# Nanobody variants against a Rieske domain protein

The starting design is a nanobody (VHH) modelled against the strands and loops of a Rieske domain-containing protein from Gammaproteobacteria. All structures and binding outcomes described here are computed, not measured.

Target sequence: MSHILCKTSDIEDPGSKGFELKIKRKMQSIFVVHKDREFFAYYNDCPHTGATLEWQEDQFLDLDKALIQCATHDALFIINSGECIAGPCVGEALTSLPLSVIDDTLHLDI

Starting nanobody sequence: QVQLVESGGGVVQPGRSLRLSCAASGFTSSIYLYGWYRQAPGKQRELVARILLRSGSTNYADSVKGRFTISRDNSKNTMYLQMNSLKPEDTAVYYCAAVELLSASDAELYWGQGTQVTVSS

Structure prediction before any mutation:
Amino acid sequence: MSHILCKTSDIEDPGSKGFELKIKRKMQSIFVVHKDREFFAYYNDCPHTGATLEWQEDQFLDLDKALIQCATHDALFIINSGECIAGPCVGEALTSLPLSVIDDTLHLDI
Amino acid sequence: QVQLVESGGGVVQPGRSLRLSCAASGFTSSIYLYGWYRQAPGKQRELVARILLRSGSTNYADSVKGRFTISRDNSKNTMYLQMNSLKPEDTAVYYCAAVELLSASDAELYWGQGTQVTVSS
């Protein structure tokens, strides 16, 4: 099953964007990171608290845009793996989601 | 090879101070942040303090706020933890940690081998 998210150009490089989708009859919050011509998708669910990560609409990266940031306790995550490398949840990770790009369009392949 | 070497641990009485040091070597890219973690017997490893090197921004565990200070000397690739007003509950192995940015989207977390801090009368 595949969900159409947006055009690749709708997310700045570097940048991020949040989405609300119905997945398996349940509303889910997810986000996508665009960096160095690559895209990475995760559930918007911080492993520390279960809270959503963004500190403003569509803002999932730290100020240097080097790492993914959870706004609640400033946990930091590796962009390409979702692993927590700073803060209270080191040793835990975001749950990654499969993406593909077809004709400049991002697809969530669930 | 990447190495983080802690020093400055020891046995001290409650109310005293210690200063931990962490010397970093062997990194091929920029260190993005340093952290201190600790692990007491039978407990999970927990964050004590961290510092982002570009901004100087710091974070501390609530249990150490106002008593501990993280700092760095970029000219020596060295990070410090000043620990004041030590309590028995601060007894733990303290680990230096560093995050190196490997690429635009990748990073790695490195650990030192730890230094023991014991606070007892």

Numbering is sequential along each chain and follows no antibody scheme. In the binder's CDR3, A104, S105 and D106 lie along target K35, D36, F40, I79 and N80, while binder V99, L101 and L109 cover the nonpolar target residues A66, I85 and V90. CDR1 places Y32 beside target D62 and D64, and L33 on target A86. CDR2 reaches target D74 through R50 and N59, and target D64 through R54. Framework residues Y37 and L47 rest on target V90 and G87, respectively.

Each trial makes a substitution in the binder and is compared with the incumbent, the best design so far.

## CDR3 at target N80 and CDR2 at target D64

Trial 1, D106->R in CDR3, is predicted to destabilize the complex severely. The original aspartate lies against target N80, whereas the arginine variant cannot be placed on the target with confidence. The substitution both lengthens the side chain and reverses its charge, and there are no reliable new contacts to show whether either matters. D106 stays.

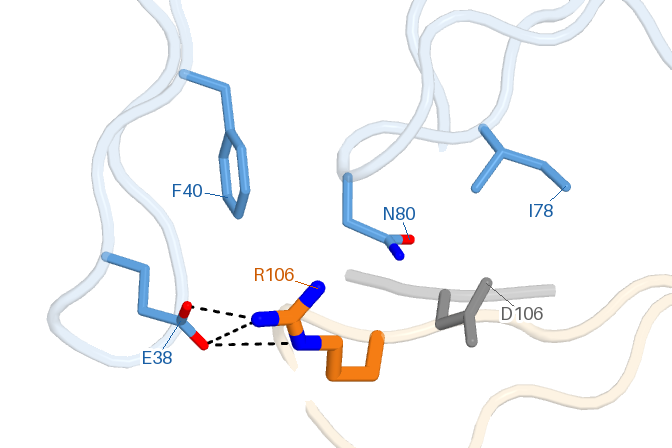
Binder D106->R near target E38, F40, I78 and N80, with the old side chain in gray, the new one in orange and target residues in blue. Dashes in these pictures mark polar contacts in a single prediction; the text counts only contacts that most of the models share.

Trial 2 makes R54->H in CDR2 and is predicted to be neutral. Arginine forms a salt bridge with target D64, and histidine rests against the same residue without the charge pairing. This suggests that the bridge adds little, as is common when water competes for charged groups. The incumbent keeps R54.

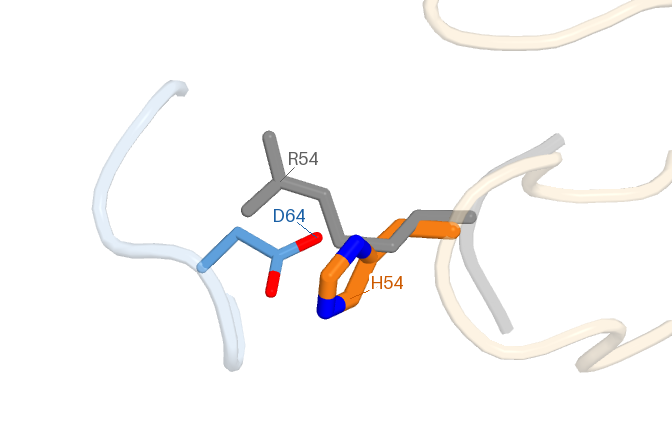
Binder R54->H beside target D64.

In trial 3, D106->S ranks far lower than the incumbent. Serine is small and polar, yet the aspartate's contact with target N80 gives way to a complex of uncertain arrangement. Added bulk or positive charge therefore cannot be the only way to upset this position.

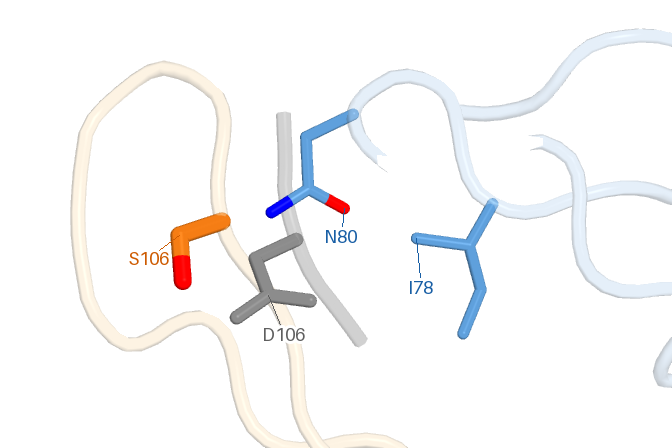
Binder D106->S with target I78 and N80.

Trial 4, D106->G, leaves predicted affinity about the same. Glycine only grazes target I78 and N80, but its neighbors gain contacts: binder S105 settles against target N80, and binder A107 against target I78. Glycine's backbone freedom may let the loop make up for the missing side chain in a way that serine cannot. With no clear gain, D106 is retained.

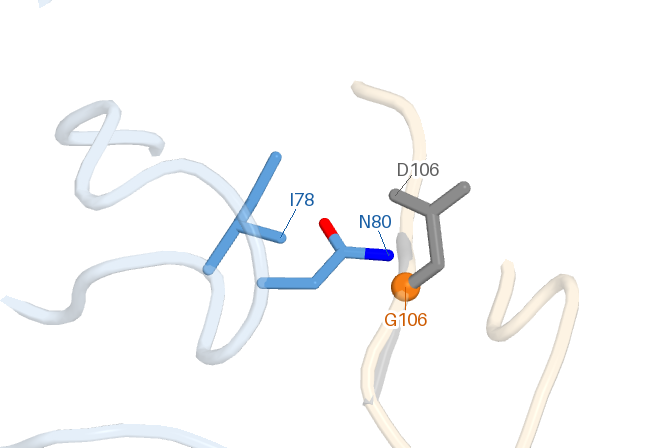
Binder D106->G with target I78 and N80.

Trial 5 introduces D106->K, which the calculation strongly disfavors. As with arginine, a long cationic side chain replaces the aspartate at target N80, and no dependable binding geometry emerges. A simple need for negative charge does not explain this, since uncharged glycine is tolerated.

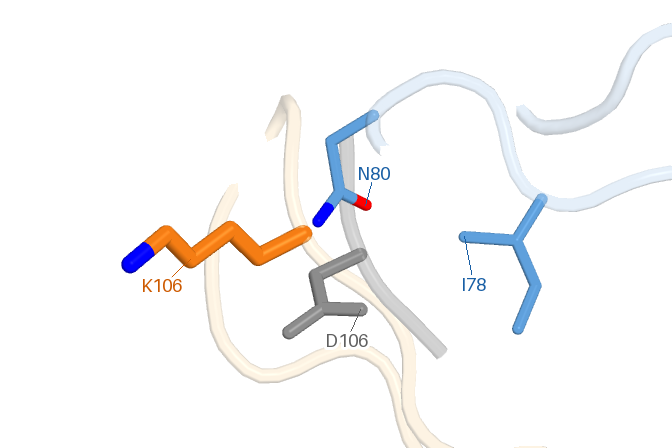
Binder D106->K with target I78 and N80.

## CDR3 over the nonpolar surface around target I85

With A107->I in trial 6, predicted affinity decreases sharply. The alanine makes only glancing contact with target L67, I78 and I85, which might look like room for a larger hydrophobic group. The isoleucine variant, however, has no well-defined placement. One possibility is that the loop sits too close to the target here to accept a branched side chain.

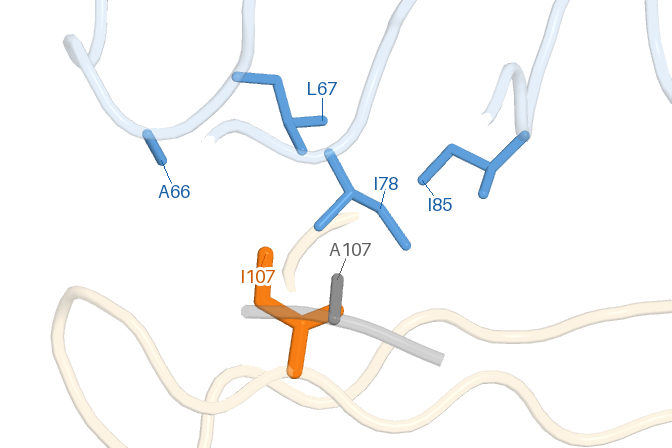
Binder A107->I among target A66, L67, I78 and I85.

Trial 7, A107->K, is predicted to be highly deleterious. Alanine's light contact with the nonpolar patch again gives way to an uncertain complex. Lysine would bring extra length and a charge that is costly to remove from water. Together with the isoleucine result, this suggests that size is limiting, and A107 stays.

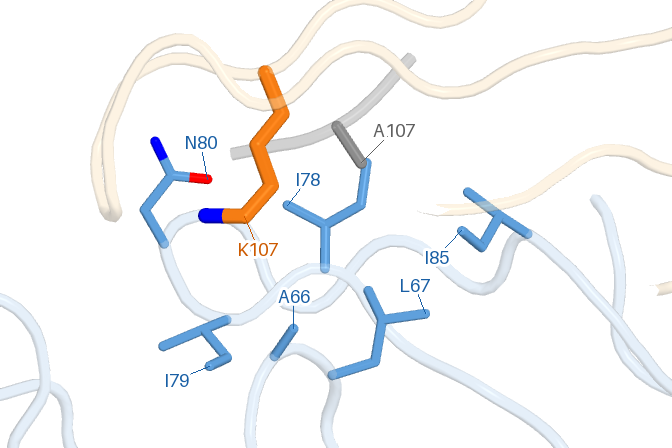
Binder A107->K with target A66, L67, I78, I79, N80 and I85.

Trial 8 makes L109->V and ranks far below the incumbent. Leucine spans target I85 and V90, while the valine variant yields no trustworthy arrangement. Valine is also nonpolar, but it is shorter and branches closer to the backbone, so it plausibly lacks the shape to cover this surface. The starting design remains the incumbent.

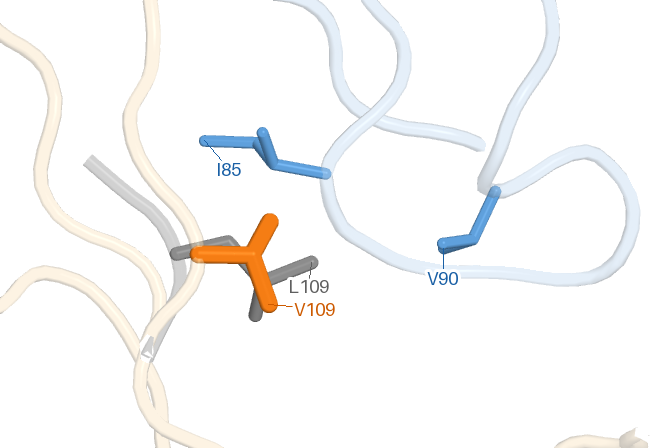
Binder L109->V, with the variant laid onto the earlier design's pose, beside target I85 and V90.

## CDR3 beside target F40 and N80

Trial 9, S105->I, is predicted to stabilize the complex. Serine touches target F40 and I79, and its backbone hydrogen-bonds to the backbones of target I79 and N80. Isoleucine keeps the packing and extends it to target K35 and N80. The backbone bond to N80 persists, although the one to I79 goes and binder A104 no longer lies against target K35. Better coverage of the phenyl ring and nearby aliphatic groups probably outweighs those losses. I105 is carried forward in the new incumbent.

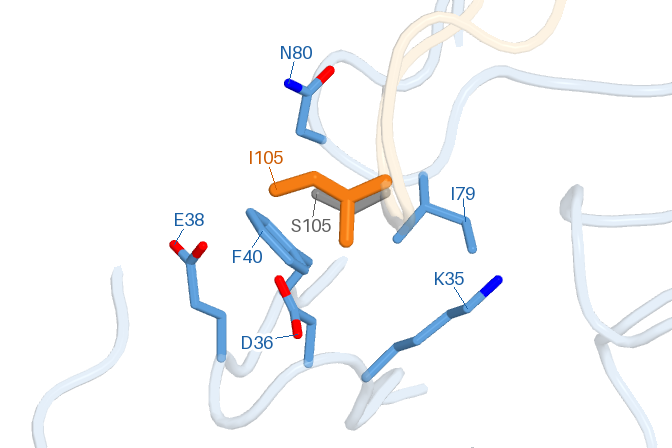
Binder S105->I with target K35, D36, E38, F40, I79 and N80.

In trial 10, D106->W is strongly disfavored by the calculation. Tryptophan rests on target N80 just as aspartate does, and its large ring finds no additional partner. The contacts do not account for so large a drop.

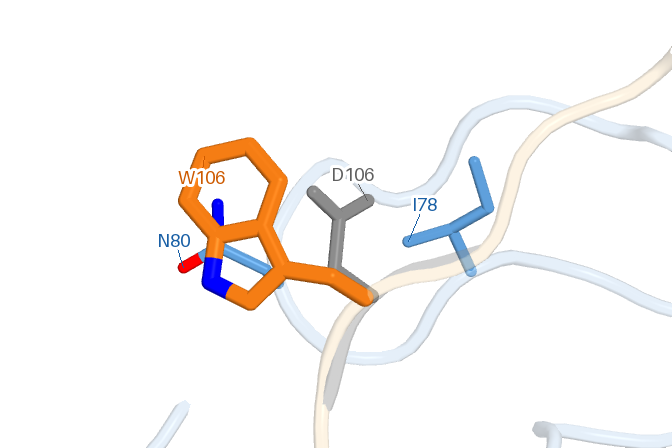
Binder D106->W with target I78 and N80.

## CDR2 at the target's D62 loop

Trial 11 introduces L52->K, and predicted affinity increases. Leucine only brushes target D62 and D64, and its hydrocarbon offers their carboxylates no polar partner. Lysine forms a salt bridge with target D62. The likely benefit is that a poorly matched side chain becomes one that complements the acidic loop. K52 joins I105 in the incumbent.

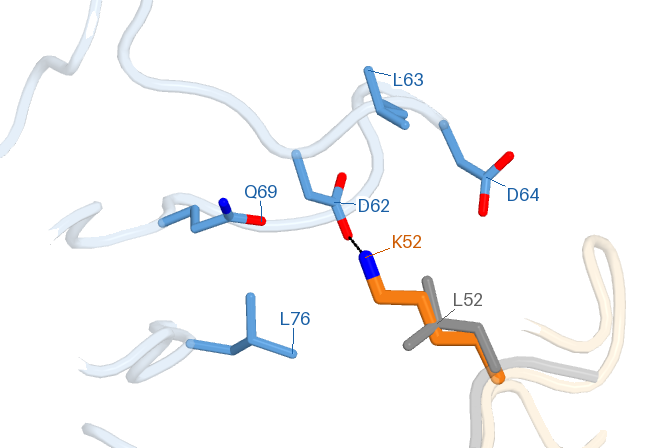
Binder L52->K with target D62, L63, D64, Q69 and L76.

## CDR3 across target F40, N80 and I85

Trial 12, I105->E, is predicted to destabilize the complex greatly. Glutamate still lies against target F40, I79 and N80, though no longer against target K35. The backbone bond to target I79 returns, as does the packing of binder A104 against target K35. However, the new carboxylate sits close to target D36 and E38. Repulsion from those acids, along with the cost of placing a charge on a nonpolar surface, probably overwhelms what is regained.

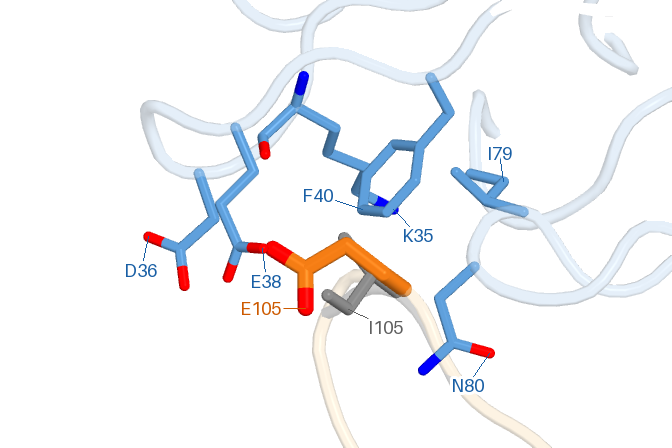
Binder I105->E with target K35, D36, E38, F40, I79 and N80.

In trial 13, L109->Y ranks much lower than the incumbent. Tyrosine stays on target I85 and adds a hydrogen bond to target E83, but it gives up leucine's contact with target V90, which binder W111 now touches. The new interactions appear to be a poor exchange for leucine's fit. With both a smaller and a larger residue disfavored, shape seems to matter here, and L109 stays.

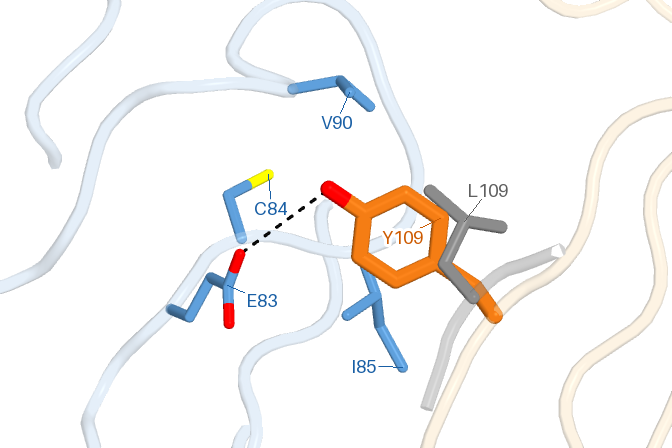
Binder L109->Y with target E83, C84, I85 and V90.

Trial 14 makes I105->Y, which is predicted to be deleterious. Tyrosine retains the contacts with target F40, I79 and N80, including the backbone bond to N80, but trades target K35 for target D36 and E38. Its ring may overshoot the nonpolar spot that isoleucine fits and extend onto the acidic rim. The penalty is smaller than for glutamate, consistent with tyrosine carrying no charge. I105 is kept.

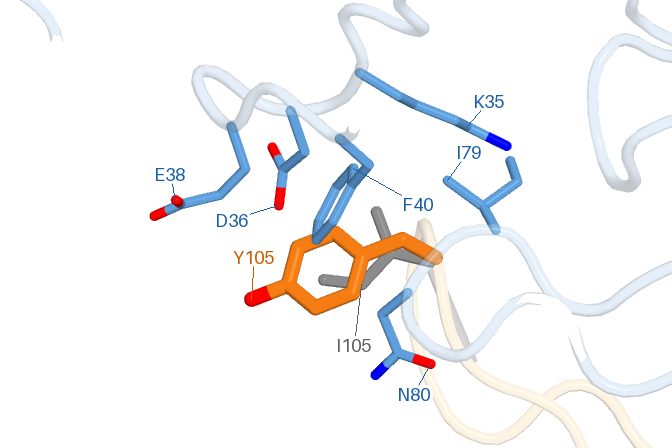
Binder I105->Y with target K35, D36, E38, F40, I79 and N80.

With D106->Y in trial 15, predicted affinity decreases steeply. Tyrosine keeps the contact with target N80 and adds one with target I78, so lost packing is not an evident cause. Since only glycine matches aspartate among the residues tried, this position may matter more for the conformation of CDR3 than for what it touches.

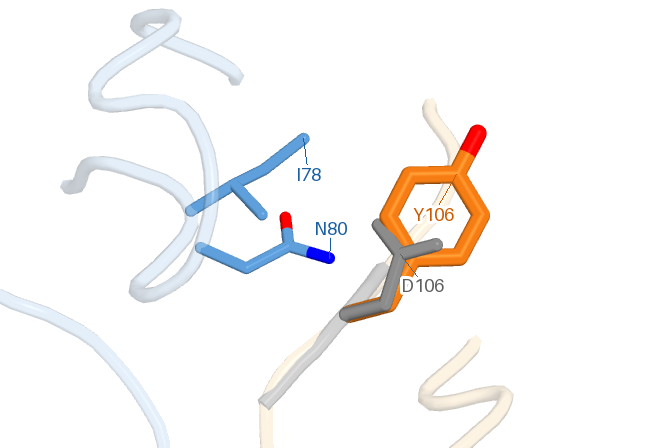
Binder D106->Y with target I78 and N80.

## CDR1 at target D62 and D64

Trial 16, Y32->V, is predicted to be severely deleterious. Tyrosine hydrogen-bonds to target D62 and D64 while lying against target D64, A66 and L67. Valine makes no consistent contact with the target, and binder R50 also loses its packing against target L76. Tyrosine seems suited to this mixed surface because it combines a ring for the nonpolar groups with a hydroxyl for the acids, and valine has neither. Y32 stays.

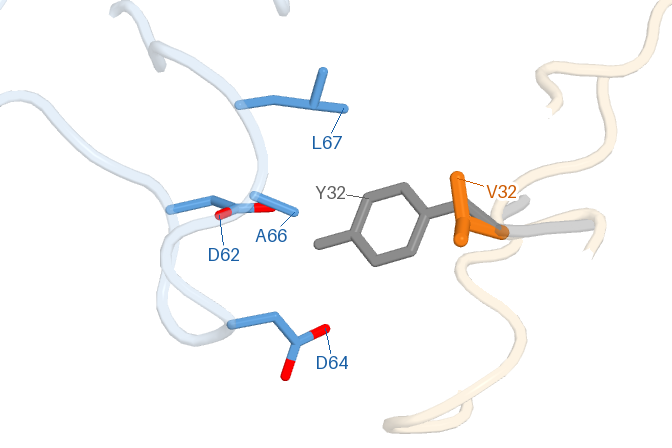
Binder Y32->V with target D62, D64, A66 and L67.

## CDR3 at target K35 and D36

In trial 17, A104->E ranks about level with the incumbent. Alanine makes a backbone hydrogen bond to target K35 and touches target D36. Glutamate preserves both and adds packing and a salt bridge with K35. The cost of desolvating the charges, or the nearness of the acidic D36, may cancel that attraction. The incumbent keeps A104.

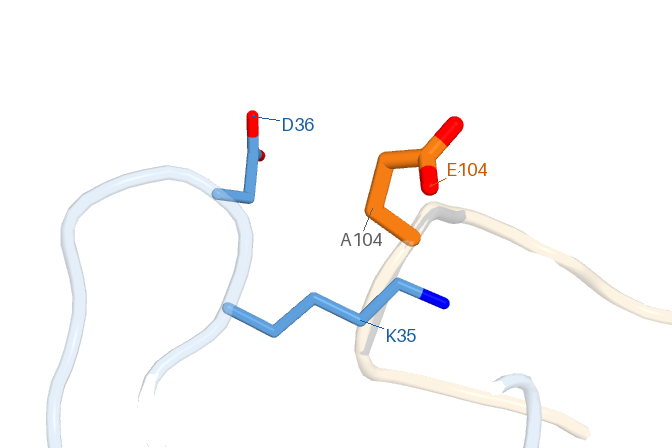
Binder A104->E with target K35 and D36.

## The whole interface

The best design overall carries S105->I and L52->K. It ranks far higher than the starting design, and its interface is predicted with confidence. Most of the original contacts persist. In this model, binder Y37 also hydrogen-bonds to the backbone of target G87, and the salt bridge from binder R54 to target D64 no longer appears.

Best nanobody sequence: QVQLVESGGGVVQPGRSLRLSCAASGFTSSIYLYGWYRQAPGKQRELVARIKLRSGSTNYADSVKGRFTISRDNSKNTMYLQMNSLKPEDTAVYYCAAVELLSAIDAELYWGQGTQVTVSS

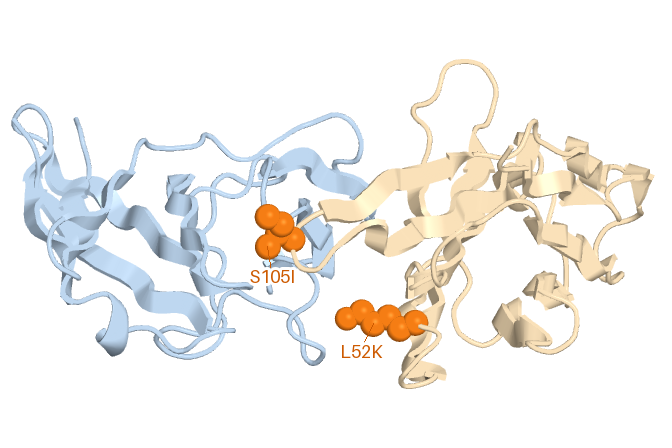
The whole final complex, with the target in pale blue, the binder in pale orange and the side chains that differ from the start as orange spheres.

## What this target wants from a binder

At the target's acidic D62 and D64 loop, the predictions favor tyrosine at binder position 32, for both hydrogen bonding and packing, and lysine at position 52 to pair with target D62. Salt bridges are not equally valuable everywhere: removing one at binder position 54 or adding one at 104 is predicted to change little. Binder R50 and N59 at target D74, like the framework contacts, are part of the modelled interface but are untested by substitution.

Along CDR3, the predictions favor aliphatic side chains sized to their sites. These are isoleucine at 105 against target F40 and I79, leucine at 109 across target I85 and V90, and a small alanine at 107. Binder position 106 is best left as aspartate, with glycine the only tolerated alternative among those tried.

The calculation argues against an acid at binder position 105 near target D36 and E38 and, less strongly, against tyrosine there. It also disfavors larger residues at 107, valine or tyrosine at 109, valine at 32, and serine, basic or aromatic residues at 106, even where the replacement makes a new contact.